User: What chemical problem does this site pose for a nanobody? The target is a nucleotidyl transferase AbiEii/AbiGii toxin family protein from Bacillota.

Target: MPSHVTTITSFAAEKYPNIFSQKETAVLTIDVERTFWEKLTILHKIANFPEGKTLPARYARHLYDVYNLGNSWVKESAFDRKELLEKDVAFKQKFYYAKGAHYETATLSSIELLPREDVLSALQEDYQAMRNMIYGNIPEFEEILEFLEKLQEEIHGLE

Starting nanobody: EVQLVESGGGLVQPGGSLRLSCTASGMISSSDDMGWYRQAPGNQRELAATIRIGIFTNYADSVKGRFTISRDKNTVYLQMNSLKPEDTAVYYCHLGKDSGFAGFVDYWGQGTQVTVSS

Predicted complex (target, then binder):
Amino acid sequence: MPSHVTTITSFAAEKYPNIFSQKETAVLTIDVERTFWEKLTILHKIANFPEGKTLPARYARHLYDVYNLGNSWVKESAFDRKELLEKDVAFKQKFYYAKGAHYETATLSSIELLPREDVLSALQEDYQAMRNMIYGNIPEFEEILEFLEKLQEEIHGLE
Amino acid sequence: EVQLVESGGGLVQPGGSLRLSCTASGMISSSDDMGWYRQAPGNQRELAATIRIGIFTNYADSVKGRFTISRDKNTVYLQMNSLKPEDTAVYYCHLGKDSGFAGFVDYWGQGTQVTVSS
Repeated sequence: MPSHVTTITSFAAEKYPNIFSQKETAVLTIDVERTFWEKLTILHKIANFPEGKTLPARYARHLYDVYNLGNSWVKESAFDRKELLEKDVAFKQKFYYAKGAHYETATLSSIELLPREDVLSALQEDYQAMRNMIYGNIPEFEEILEFLEKLQEEIHGLE
Repeated sequence: EVQLVESGGGLVQPGGSLRLSCTASGMISSSDDMGWYRQAPGNQRELAATIRIGIFTNYADSVKGRFTISRDKNTVYLQMNSLKPEDTAVYYCHLGKDSGFAGFVDYWGQGTQVTVSS
């Protein structure tokens, strides 16, 4: 089992028990694949956050979420659905345009997952506050950043 | 505004079982986090179980193997088996609503008492 409490057996045990369960499993799978790519565009926005502006609080959870998703079965499942990144970007450009989100560079080859150095202190404080909410045993902030660097390179290699 | 309605608490003998449920009002995404925290008198509120993004379950070591969290749309359940006196606490439903760039917003229920009496 993955080091996170992701249960492969809940997905595998339910994958094809009957028609109703198969439909629910398929819907859940599509939802988490979309969530993976959507969170990558959020990390991209954080990586390109305008100089001189204060990063809103509570963003560290997104980094933690990508760490969990990327260390689970969801990563490979989402990689099989690479088109979802472009679809999420197109949807956000059409309905939720944000000039500072840098959607034009949120592509497989150019997406940025690592925060700029000037916001790292704020994110680390945000992450420590999140840990104090007792989410159990969670990785150190530096471990998340190391993972994000590796994930970014892996995504840049998808073509 | 989101409201959380909890039920299922009560008094049970050691070794017994209880099933807590909590229903969130409004539109709740599969990517939102739901869970249960508990607080015994004189202690800090602590994690009992969470299910995050609909797929990641996390349990306190003290309840692993005895408690099972599950979620069906807007409702989260906690099946509590083999209950012990140290499980006596107020159990709070938690919703961590993912608002994307707006960040996360945490909602808490009023709490439901679980008492395991010897």

Advisor: The site is mostly helical and mixes acidic, basic and nonpolar side chains, so a binder must cover greasy patches without leaving buried charges unpaired. All structures and binding effects here come from computation, not measurement. Numbering runs sequentially along each chain, with no antibody scheme.

User: Binder N58 hydrogen-bonds to the backbone of target Y135. In CDR3, F101 lies against target K45 and Y59, A102 grazes Y59, and F104 meets R61 and H62. Does N58K+F101I+A102V+F104M give better predicted affinity than the start?

Advisor: No, far poorer. The variant has no reliable modelled pose, so its contacts cannot explain the loss or single out a mutation.

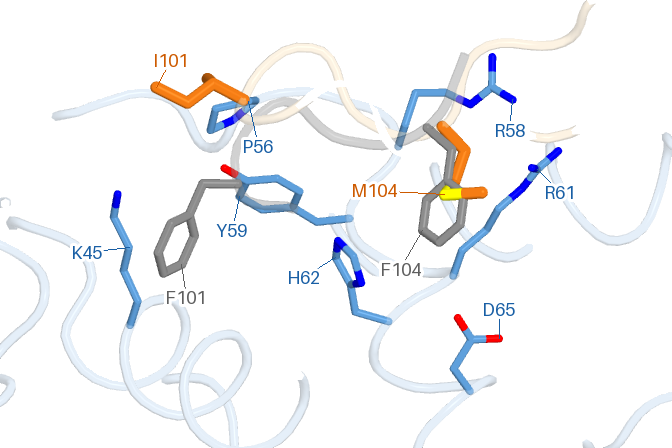
F104M and F101I laid onto the earlier pose near target K45, Y59, R61 and H62, with old side chains gray, new ones orange and target residues blue. Only one of the repeated predictions is pictured each time, with dashes for its possible hydrogen bonds; the text goes by what most predictions agree on, which may be fewer bonds.

User: Binder S30, in CDR1, touches target D31, and F104 meets target R61 and H62. Binder R52, in CDR2, forms a salt bridge with target D65, as D106 does with R58 and R61. How does S30W+R52Y+F104L+D106R change affinity?

Advisor: It is predicted to lower it sharply. The binder shifts: W30 reaches target L28 and D31, Y52 hydrogen-bonds to target N68, and L104 and R106 settle against target M133. Losing the salt bridges and bringing a positive charge toward the target's arginines may both contribute.

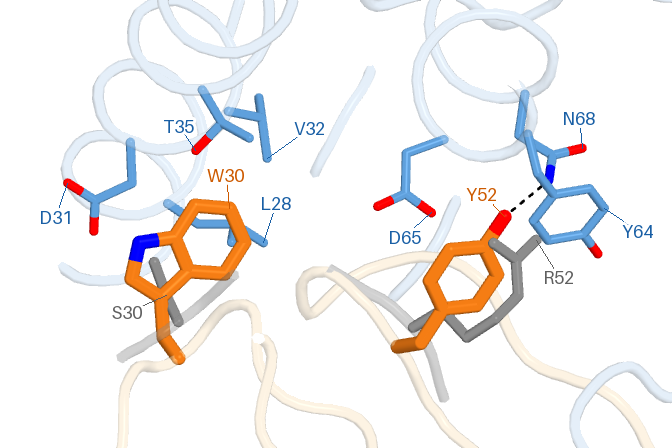
R52Y and S30W near target L28, D31, Y64, D65 and N68.

User: Binder I53, in CDR2, rests against target T35, D65 and L69. Does I53L make a better binder?

Advisor: Yes, in the prediction, and it becomes the best design so far. L53 keeps target D65 and L69, while a shift in pose lets binder S31 take over target T35. Leucine branches farther from the backbone than isoleucine, which may seat the loop more comfortably.

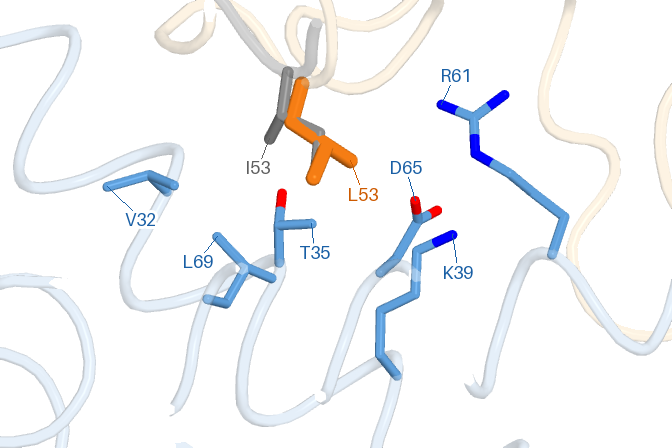
I53L near target T35, D65 and L69.

User: Binder S30 touches target D31, and G103 grazes target Y59. Binder D33 and D106 pair with target R61 and R58, respectively. Does S30L+D33T+G103A+D106R improve affinity over the I53L design?

Advisor: No, predicted affinity is far poorer. In a shifted pose, L30 meets target D31 and V32, T33 and A103 have no stable partner, and R106 only brushes target M133. Removing two acids that face arginines is a plausible cause, though neither is changed alone.

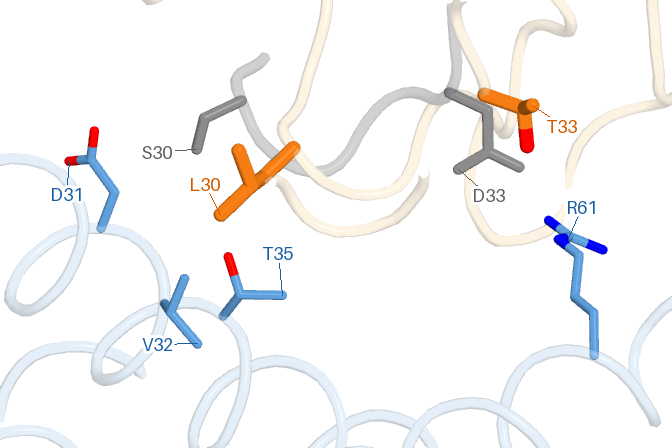
S30L and D33T near target D31, V32 and R61.

User: Binder L53 sits against target D65 and L69. How does L53T change affinity?

Advisor: It probably lowers it greatly. T53 still touches both, plus target T35, but the pose moves and binder S30 leaves target D31 for T35. A short, polar side chain likely covers target L69 less well, even with similar neighbours.

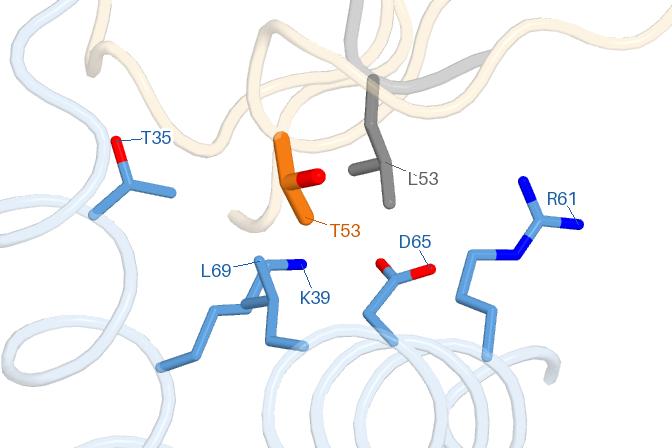
L53T near target T35, D65 and L69.

User: Binder N58, in CDR2, lies against target Y135. Does N58S make a better binder?

Advisor: No, it is predicted to be about the same. S58 only skims target Y135, and binder I55 loses target W73 as the pose adjusts. The asparagine's contact seems to contribute little.

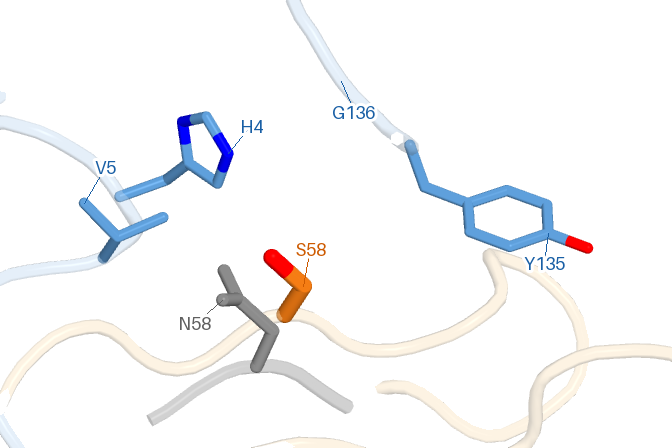
N58S near target Y135 and G136.

User: Binder S30 touches target D31, and I55 covers target L28, V32 and W73. The backbone of binder G100 bonds to target H62, while F101 contacts target I42, K45 and Y103, among others. Does S30K+I55W+G100Y+F101L beat the best design so far on affinity?

Advisor: No, it is expected to bind far more weakly, and no dependable pose emerges. Tryptophan could crowd the nonpolar patch, or tyrosine could restrict a flexible loop, but both are guesses.

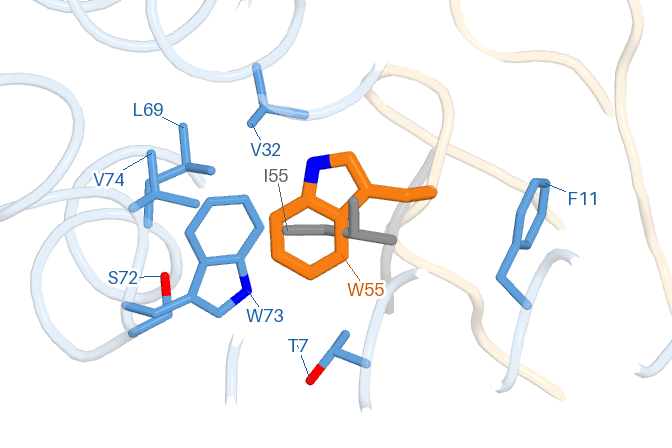
I55W near target V32, L69, S72 and W73.

User: Binder S31 touches target T35. In CDR3, S99 has no lasting contact, G100's backbone bonds to target H62, and A102 grazes target Y59. How does S31T+S99D+G100P+A102G change affinity?

Advisor: It probably raises it, and all four carry forward with I53L. In the new pose, T31 hydrogen-bonds to target T35 and contacts target D31 and V32. D99 brushes target I42, the backbones of P100 and G102 bond to target K92 and H62, respectively, and binder D98 gains a salt bridge with target R61. Threonine's extra methyl and a reshaped CDR3 may both help, but the credit belongs to the set.

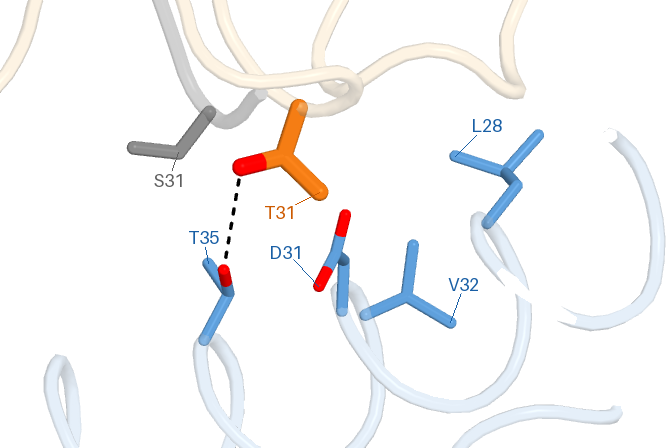
S31T near target D31, V32 and T35.

User: Binder N58 and Y59 now skim target Y135, and D99 brushes target I42. Binder F101 lies against target K92 and Y96, its backbone bonded to K45. Does N58S+Y59V+D99E+F101V make a better binder?

Advisor: No, it is no different in the prediction. S58 and V59 stay by target Y135, and E99 grazes target E38 and I42. V101 keeps target Y96 and the backbone bond to K45, adding one to target Y59, so an aromatic ring seems optional here. Binder R52 and D98 lose their salt bridges to target D65 and R61, at no evident net cost.

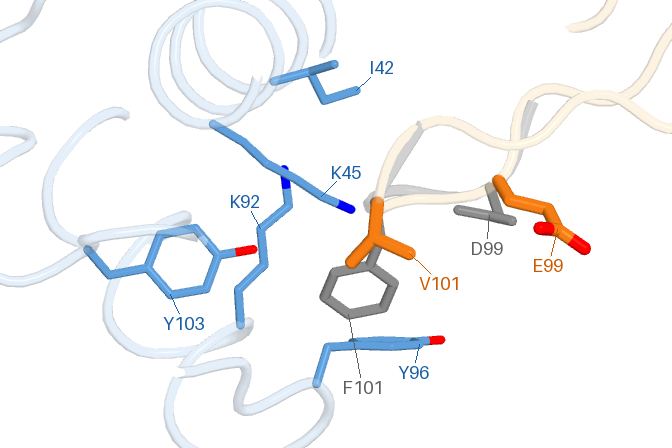
F101V and D99E near target I42, K45, K92 and Y96.

User: Binder F104 rests on target R58 and R61. Does F104Y give better affinity than the best design so far?

Advisor: No, predicted affinity is about equal. Y104 keeps both arginines as neighbours. Either ring can lie along an arginine side chain, and the hydroxyl apparently adds little.

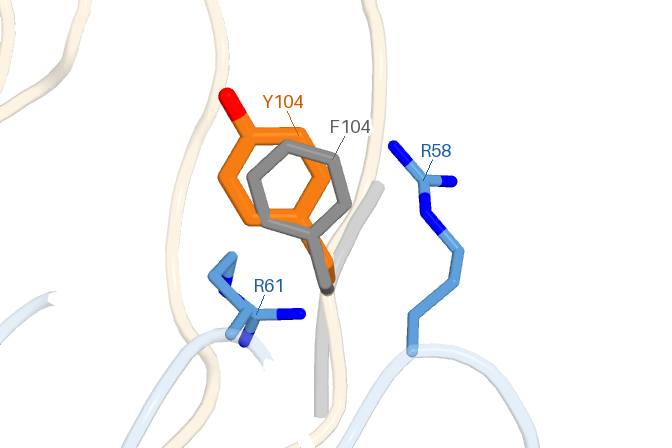
F104Y near target R58 and R61.

User: Binder T31 contacts target D31, V32 and T35, while R52 meets target Y64 and pairs with D65. Binder N58 skims target Y135, and G102's backbone bonds to target H62. How does T31S+R52S+N58S+G102A change affinity?

Advisor: It probably lowers it substantially. The pose shifts, leaving S31, S52 and S58 only glancing contacts with target T35, R61 and Y135, and A102 nothing steady. Since N58S is neutral in an earlier variant, the lost contacts at the other positions are likelier causes.

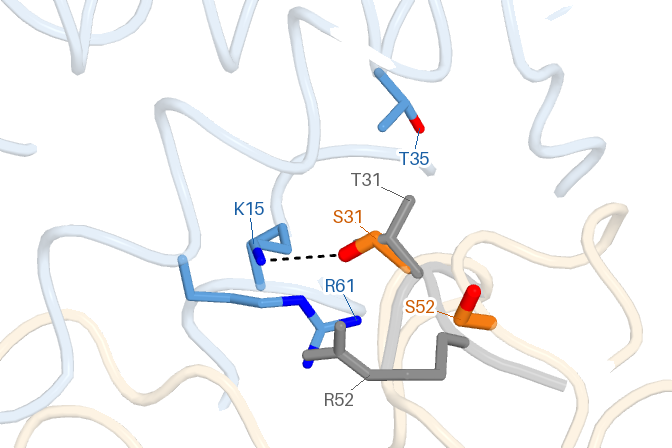
T31S and R52S, with the old binder laid onto the new pose, near target T35 and R61.

User: Binder T31 contacts target D31, V32 and T35, and L53 meets target D65 and L69. Binder F101 lies against target K92 and Y96, and D106 pairs with target R58. Does T31D+L53N+F101L+D106N make a better binder?

Advisor: No, the prediction is a much worse one, with no trustworthy pose. An acid beside target D31 could be repelled, and asparagine may suit target L69 poorly, but there are no contacts to confirm either idea.

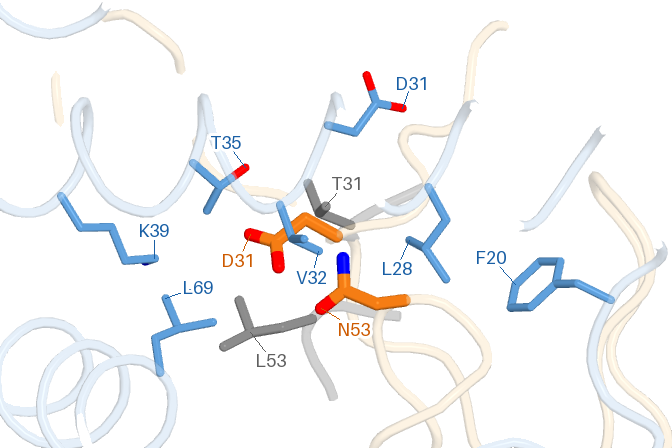
T31D and L53N laid onto the earlier pose near target D31, V32, T35 and L69.

User: Binder R52 and L53 together cover target Y64, D65 and L69. Binder F101 meets target K45, K92 and Y96, and V105 has no regular partner. Does R52S+L53T+F101G+V105K improve on the affinity of the best design so far?

Advisor: No, computed affinity is far poorer. S52 grazes target R61 and D65, T53 touches target T35, D65 and L69, G101 loses contact, and K105 brushes target R58. CDR1 slides toward target E38 and K39. L53T is costly alone in an earlier variant, so it may explain much of this.

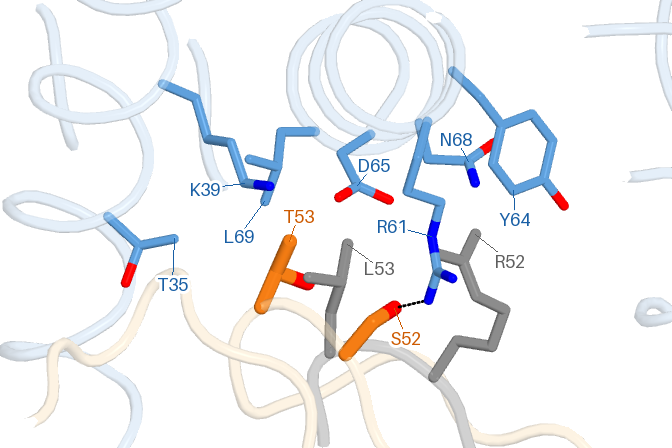
L53T and R52S near target T35, R61, D65 and L69.

User: Binder L53 sits against target D65 and L69. How does L53A change affinity?

Advisor: It probably lowers it steeply. A53 keeps only target L69, and binder T31 slips from target D31 and V32 toward E38. This resembles the shift with threonine, suggesting that nonpolar bulk at position 53 holds neighbouring CDR1 in place.

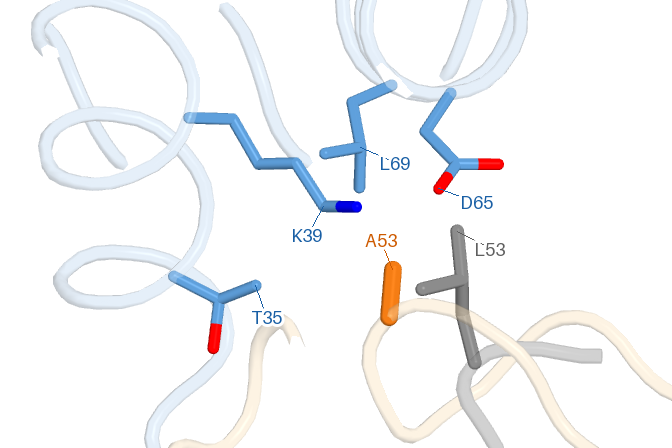
L53A near target T35, D65 and L69.

User: The backbone of binder P100 hydrogen-bonds to target K92. Does P100I make a better binder?

Advisor: No, it is predicted to be much the same. I100 trades that bond for contact with target Y96, so proline's rigidity seems dispensable.

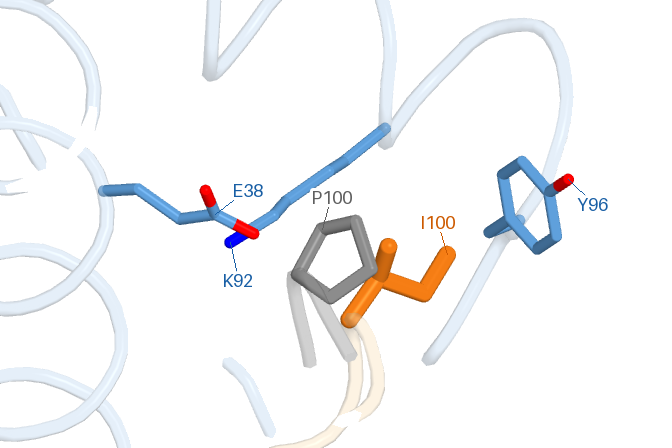
P100I near target K92 and Y96.

User: Which design is best overall, and what does this target want?

Advisor: The best carries S31T+I53L+S99D+G100P+A102G and is predicted to bind far better than the start.

Final nanobody: EVQLVESGGGLVQPGGSLRLSCTASGMISSTDDMGWYRQAPGNQRELAATIRLGIFTNYADSVKGRFTISRDKNTVYLQMNSLKPEDTAVYYCHLGKDDPFGGFVDYWGQGTQVTVSS

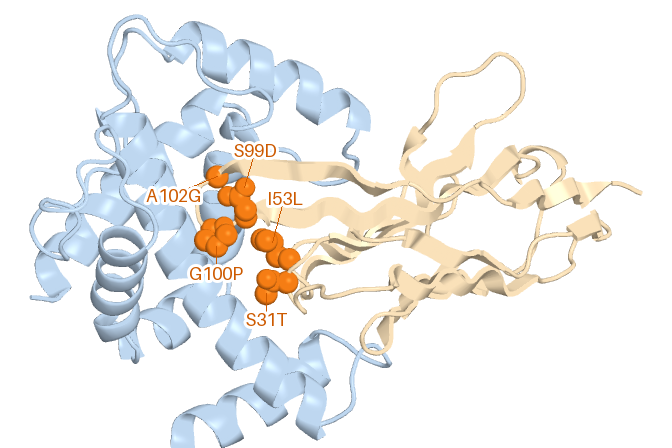
The final complex, with the target pale blue, the binder pale orange and side chains that differ from the start as orange spheres.

The predictions most clearly favor leucine at binder position 53, against target D65 and L69. Isoleucine does less well, and threonine and alanine far worse. Beside it, binder I55 and F56 cover the patch around target L28, V32, L69 and W73, though neither is varied alone.

With less certainty, since these positions change only in groups, they favor threonine at binder 31 against target V32 and T35, glycine at 102 by target H62, and arginine at 52 by target Y64 and D65. They also favor acids at binder 33 and 106, facing target R61 and R58.

There is latitude elsewhere in the binder: asparagine or serine at 58, proline or isoleucine at 100, either phenylalanine or tyrosine at 104, and apparently valine at 101. The predictions argue against shrinking position 53 and, more tentatively, against stripping the acids that face the target's arginines or reversing their charge.